# Side-chain swaps in a minibinder against a DUF370 protein

The binder covers an exposed strand edge and a neighboring, largely hydrophobic helical patch on a DUF370 domain-containing protein from Bacillaceae. All structures and binding outcomes here are computed estimates, untested by experiment.

Target sequence: MFIHIGDDHVIQSKDVVAIIDHSLMTSSSIIEEMIFNQRKNRRVVETEEDHVKAIVITNDYIYFSPLSVFTLKKRANMKTTLNKLEDFSEESGG

Starting binder: MSEKRKKIIERLREVVAKGQKLFKERGFEIDFFAEDPEDLVKKLAKLKKLIPKPKGVPEEAFFNASSDPKELPKYYFEAIFKLVEEAEKQ

A model of the two together, with the target as the first chain:
Amino acid sequence: MFIHIGDDHVIQSKDVVAIIDHSLMTSSSIIEEMIFNQRKNRRVVETEEDHVKAIVITNDYIYFSPLSVFTLKKRANMKTTLNKLEDFSEESGG
Amino acid sequence: MSEKRKKIIERLREVVAKGQKLFKERGFEIDFFAEDPEDLVKKLAKLKKLIPKPKGVPEEAFFNASSDPKELPKYYFEAIFKLVEEAEKQ
């Protein structure tokens, strides 16, 4: 399944690791340092930073998105089994 | 999957969920996505390689620092990554 994350970027839902609020990047030193390091490694796909609402971390790249975490979560929710970790899988082993 | 690994993965899911709730109560969204428990470990192991290890953070600090949303990410990721490391050894 593919998820549109804005600015003509499309990613596979199975590749999504985490979606975090952009404000954590500007308020958290470890997130800021992660982004700085990944830019040096050419693993950040940036768009218009002035309009960034969310950071989408995938298996290979980090994407800046103009869409909110809420919007992206709804799009990613179409096919994931762990959207809400409080609502675990249908069956636990005996 | 070994019983030790299964237990570690269950603790990992609990820590992730608790942290998401704490972040949300403080006005921050952070969400993790996985197709199954093994996929969760695999994806968080990749995240562990990306996020710098917090310096000089005591293990109990995750709960003690929860009142400051700017400090919470350090302690949250430290707790998660310790469990990931334990799972990787199994």

Binder residues 29 to 33 pair, backbone to backbone, with target V17, I19 and D21. The binder's second helix lies against target V17 and I57, while the following loop and fourth helix cover target I30, I31 and M34. Each mutant is built on the best design so far, the working design.

Mutant 1. We swap F to Q at position 33, P to Y at 52 and K to V at 74. Predicted binding seems level with the starting design, which we keep. Q33 preserves the backbone pairing with target V17, while Y52 loses target E33 and M34, and V74 settles against target I30.

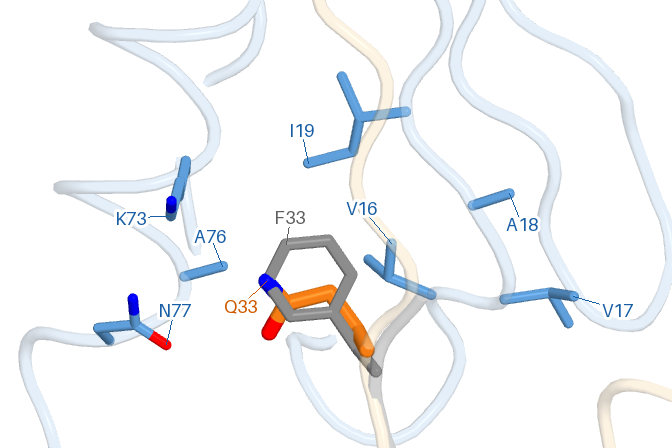
F to Q at 33 near target V16, I19 and A76, with the old side chain gray, the new orange and target residues blue. Only one of the repeated predictions is pictured each time, with dashes for its possible hydrogen bonds; the text goes by what most predictions agree on, which may be fewer bonds.

Mutant 2. For E to S at position 29 and D to E at 31, the computed outcome is a gain, and both swaps carry forward. S29 adds a hydrogen bond from its backbone to target D21, and E31 keeps the salt bridge to target K73. Removing a negative charge beside that aspartate may help, though neither swap is isolated.

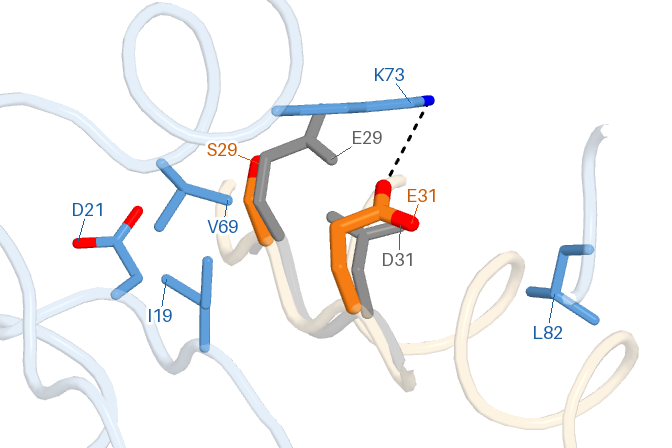
E to S at 29 and D to E at 31, with target I19, D21, V69 and K73.

Mutant 3. With F to H at position 28 and K to R at 43, we'd expect binding on par with the working design, which stays. H28 retains the ring's packing and hydrogen-bonds to target S23. R43, like lysine, donates hydrogen bonds to the target backbone, so both swaps appear conservative.

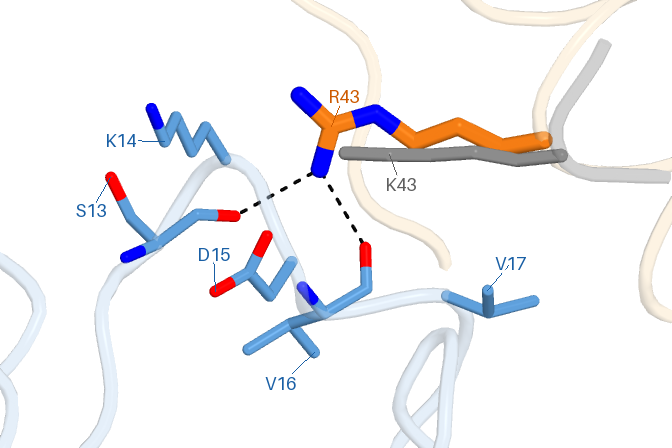
K to R at 43, with target S13, K14 and V16.

Mutant 4. The model suggests that L to F at position 50, I to V at 51 and E to N at 71 leave affinity where it was, so none is kept. The larger F50 reaches target I57 while the smaller V51 loses target M34, perhaps an even trade.

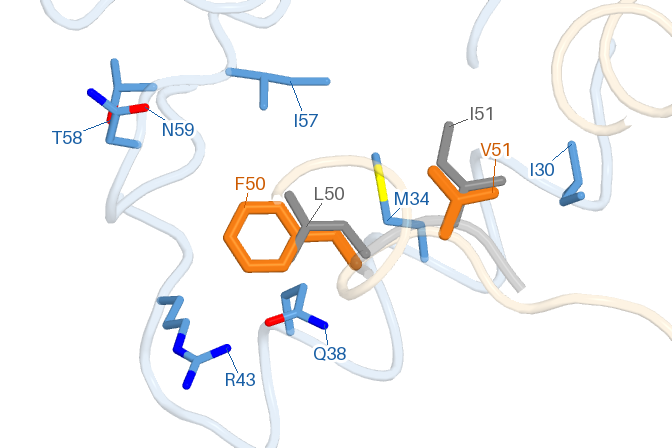
L to F at 50 and I to V at 51, with target I30, M34, Q38 and I57.

Mutant 5. With R to A at position 13, A to L at 34 and K to A at 43, predicted binding seems far weaker, and we drop the set. Hydrogen bonds to target L85, T81, K14 and V16 disappear. Alanine cannot replace lysine's bonds to the target backbone, a plausible part of the cost.

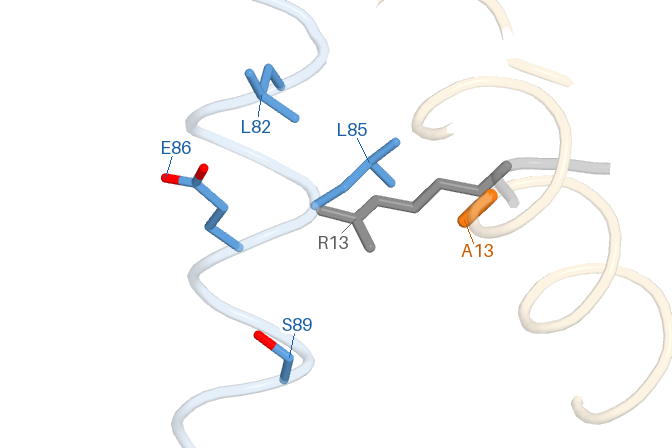
R to A at 13, with target L82, L85 and E86.

Mutant 6. For R to E at position 13, K to E at 53 and I to K at 80, the computed outcome is a large loss, and the working design stands. The binder cannot be placed reliably, so contacts offer no explanation. Binder I80 had no stable target contact; a charge there might disturb the binder's own fold.

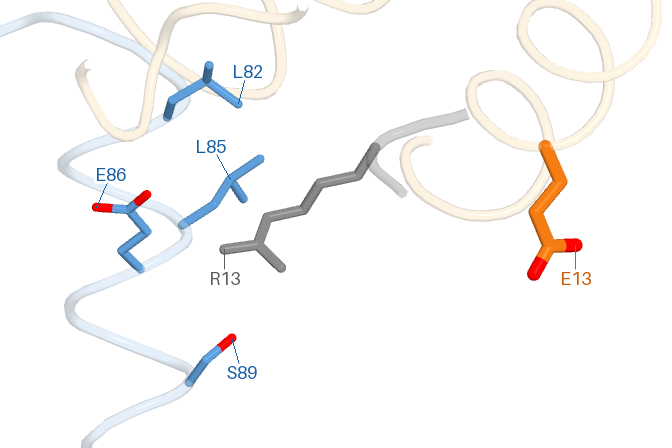
R to E at 13, laid onto the earlier design's pose beside target L85 and E86.

Mutant 7. With F to M at position 32, E to Y at 35 and K to R at 70, we'd expect about the same binding, and nothing carries forward. M32 loosens against target A18, possibly offsetting new hydrogen bonds from Y35 to target S13 and K14 and the contact of R70 with target S27.

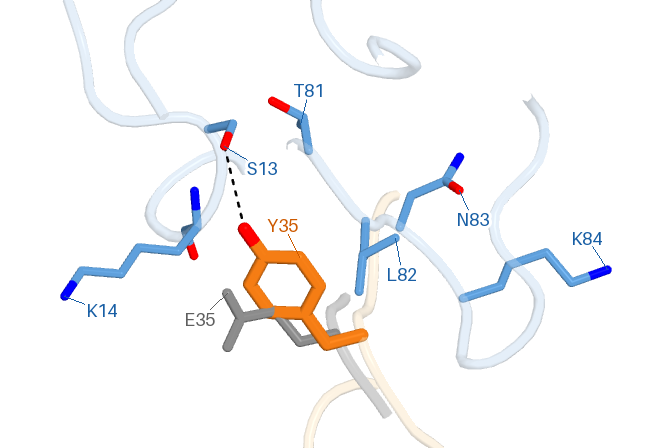
E to Y at 35, with target S13 and K14.

Mutant 8. The model suggests that A to R at position 34, E to D at 35 and I to M at 51 lower affinity, so we discard them. M51 still covers target I30 and M34, but R34 loses target T81, and binder L47 and L50 lose target V17 and Q38, respectively. The cost may be spread across these sites.

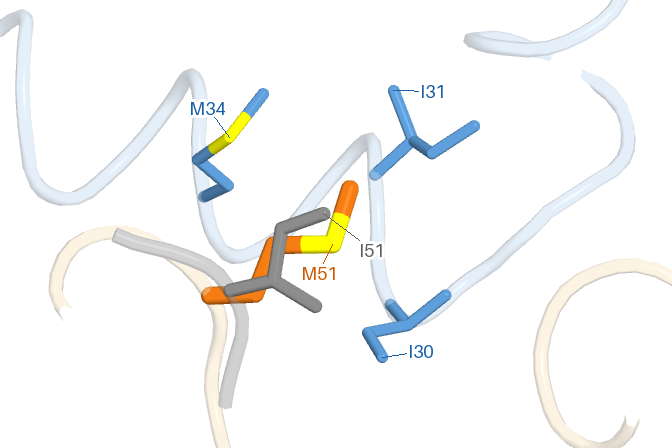
I to M at 51, with target I30, I31 and M34.

Mutant 9. With A to M at position 34, L to I at 50 and K to R at 74, predicted binding seems level with the working design, which remains. I50 and R74 keep their predecessors' contacts. Binder M34 loses target T81, suggesting that this loss alone doesn't explain the previous mutant.

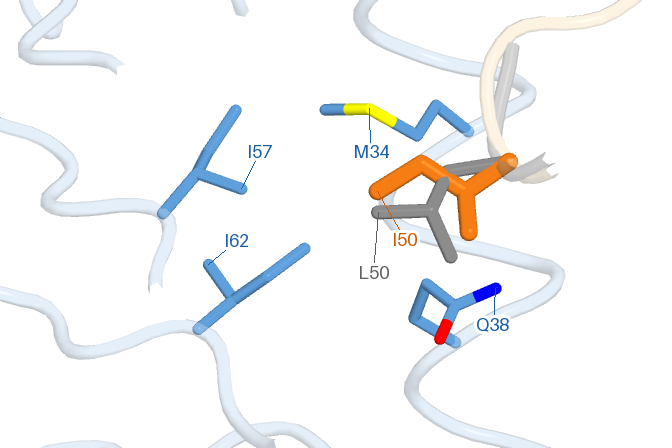
L to I at 50, with target M34, Q38, I57 and I62.

Mutant 10. For R to Q at position 13, I to A at 30 and K to I at 43, the computed outcome is a large loss, and none is retained. Q13 leaves target L85, and A30 offers target I20 less hydrophobic surface. I43 touches target V17 but cannot hydrogen-bond through its side chain, echoing the earlier alanine.

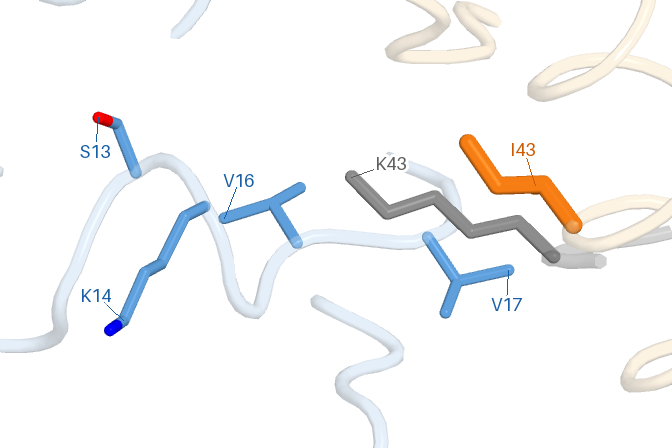
K to I at 43, with target K14, V16 and V17.

Mutant 11. With E to N at position 31, F to K at 33 and K to R at 74, we'd expect binding to match the working design, which we keep. N31 replaces the salt bridge to target K73 with a hydrogen bond, and R74 forms a salt bridge with target E33. Strand pairing survives, which may explain the tolerance.

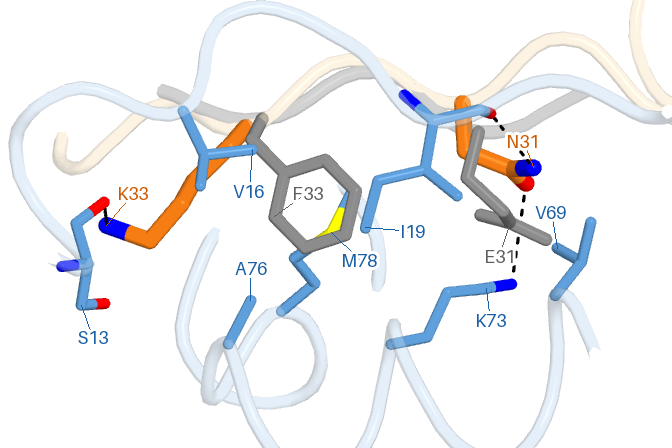
E to N at 31 and F to K at 33, with target S13, V16, I19 and K73.

Mutant 12. The model suggests that Q to E at position 20, L to M at 50 and K to N at 70 raise affinity, making this the working design. Flexible M50 keeps target M34 and Q38 while reaching I57 and I62, and N70 hydrogen-bonds to the side chain and backbone of target S29. Either could contribute; E20 has no lasting target contact.

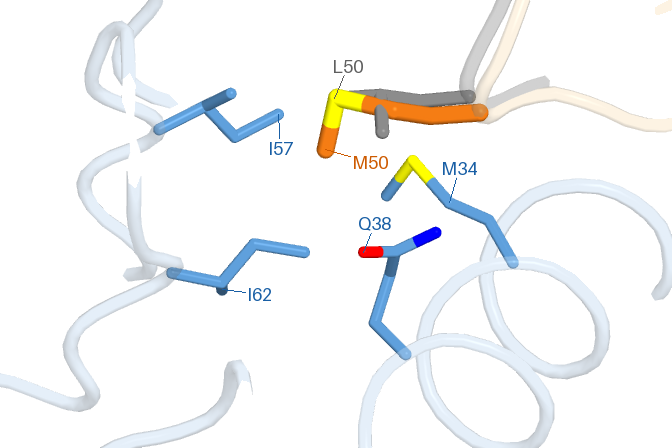
L to M at 50, with target M34, Q38, I57 and I62.

Mutant 13. With R to Q at position 13 and F to L at 23, predicted binding seems weaker, and both are dropped. Position 13 has no stable target contact before or after, while L23 loses target L24. That contact also vanished without penalty in mutant 11, so it is an incomplete explanation.

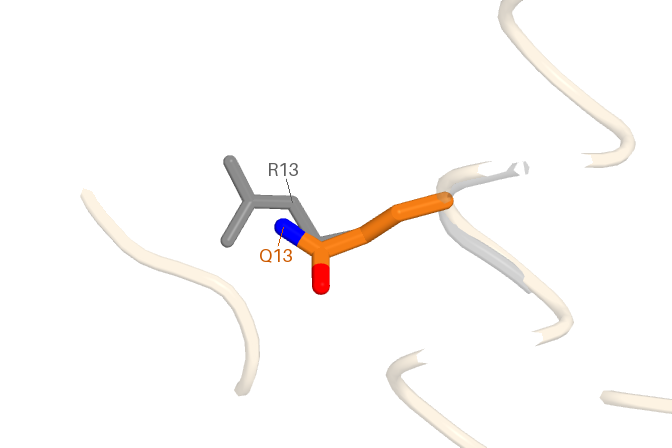
R to Q at 13, with no target residue close enough to draw.

Mutant 14. For F to I at position 28, E to I at 35 and P to Q at 52, the computed outcome is a loss, so we keep none. The binder shifts: I28 loses target S23, I35 leaves target K14, and Q52 only grazes the target helix. Blame is hard to assign.

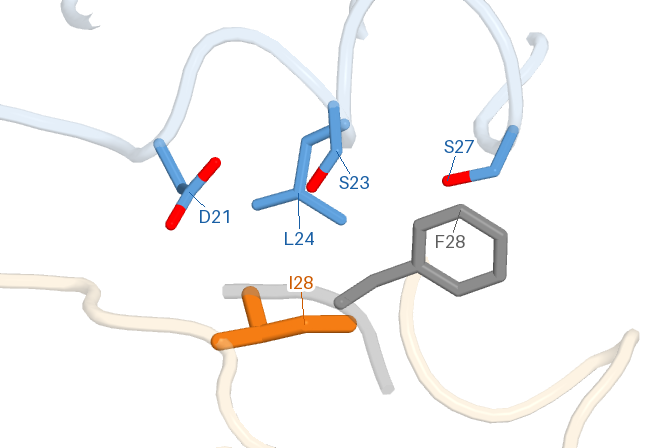
F to I at 28, with target D21, S23 and L24.

Mutant 15. With S to E at position 29 and P to K at 52, we'd expect weaker binding, and the working design stands. E29 gives up the extra hydrogen bond to target D21, consistent with an acid being unwelcome there. However, K52 also loses target I30, E33 and M34.

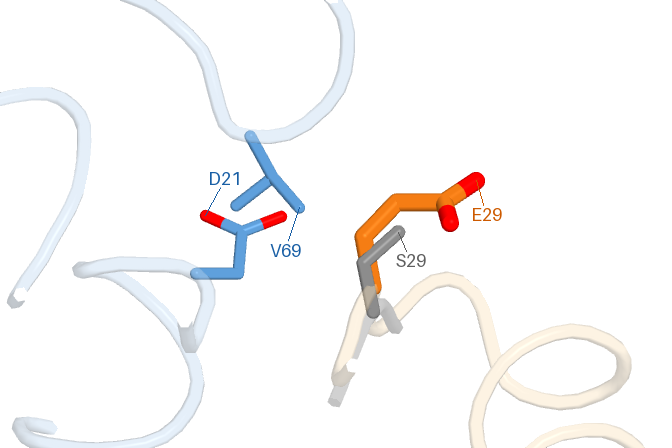
S to E at 29, with target D21 and V69.

Mutant 16. The model suggests that G to L at position 56, E to D at 71 and P to V at 73 leave affinity higher, and all carry forward. Their contacts don't explain why: L56 and D71 hold no target residue, and V73, like the proline, only brushes the surface. Elsewhere, binder L47 regains target V17 and the M50 backbone bonds to target N37, while other contacts lapse.

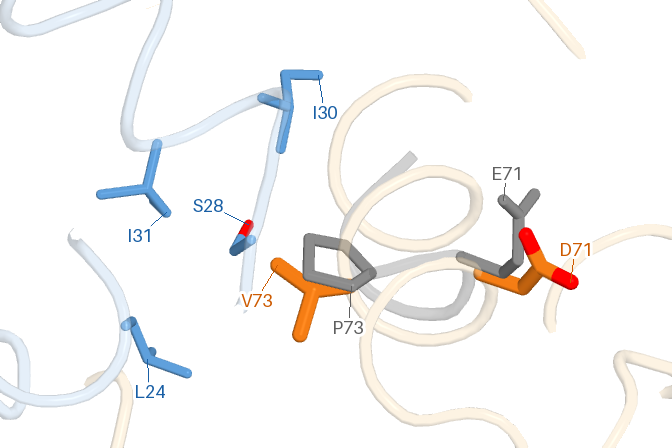
P to V at 73 and E to D at 71, with target S28, I30 and I31.

Mutant 17. With E to D at position 31, I to S at 51 and F to L at 77, predicted binding seems weaker, and we discard the set. D31 keeps the salt bridge to target K73. S51 and L77 both retreat from target M34, so thinner hydrophobic cover is the likelier cause.

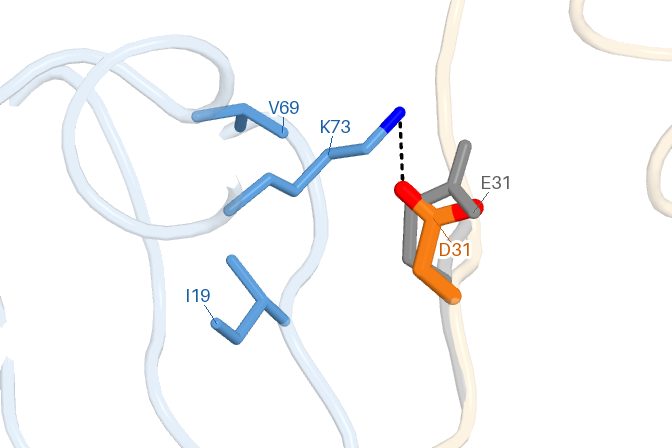
E to D at 31, with target I19, V69 and K73.

Mutant 18. For F to L at position 33 and M to P at 50, the computed outcome is a large loss, and neither is kept. L33 maintains strand pairing, but the binder shifts and P50 loses target I57 and the backbone bond to target N37. Proline's rigid ring and missing amide hydrogen may be responsible.

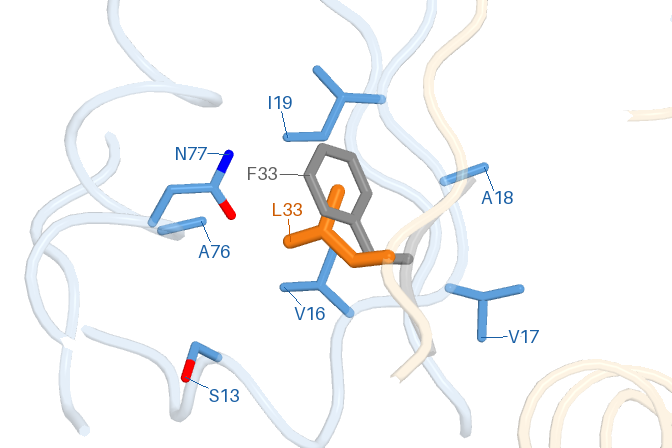
F to L at 33, with target V16, V17, I19 and A76.

The best design overall is mutant 16, which includes the swaps from mutants 2 and 12. It is predicted to bind far better than the start, with a confidently modeled interface.

Final binder: MSEKRKKIIERLREVVAKGEKLFKERGFSIEFFAEDPEDLVKKLAKLKKMIPKPKLVPEEAFFNASSDPNDLVKYYFEAIFKLVEEAEKQ

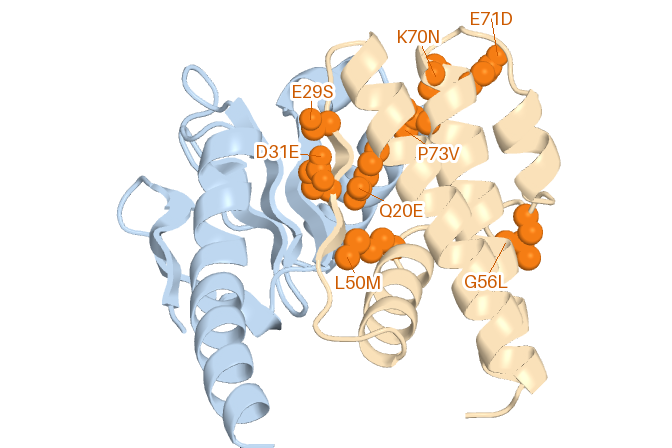
The final complex, with the target pale blue, the binder pale orange and side chains that differ from the start as orange spheres.

The predictions favor a binder strand at positions 29 to 33 paired with target V17, I19 and D21. They lean toward a small, neutral side chain at 29 and a partner for target K73 at 31, such as glutamate. Hydrophobic side chains at 30 and 32 meet target I20 and A18, while 33 tolerates phenylalanine, glutamine or lysine. Nearby, they favor a ring at binder position 28 and lysine or arginine at 43 to bond with the target backbone.

Over the helical patch, the favored binder has methionine at 50 reaching target I57, hydrophobic residues at 51 and 77 covering target I30 and M34, and asparagine at 70 bonding to target S29. Since the swaps came in groups, these preferences remain inferences. On that footing, the predictions argue against an acid at binder position 29, a nonpolar residue at 43, proline at 50, and trimming 51 and 77 together.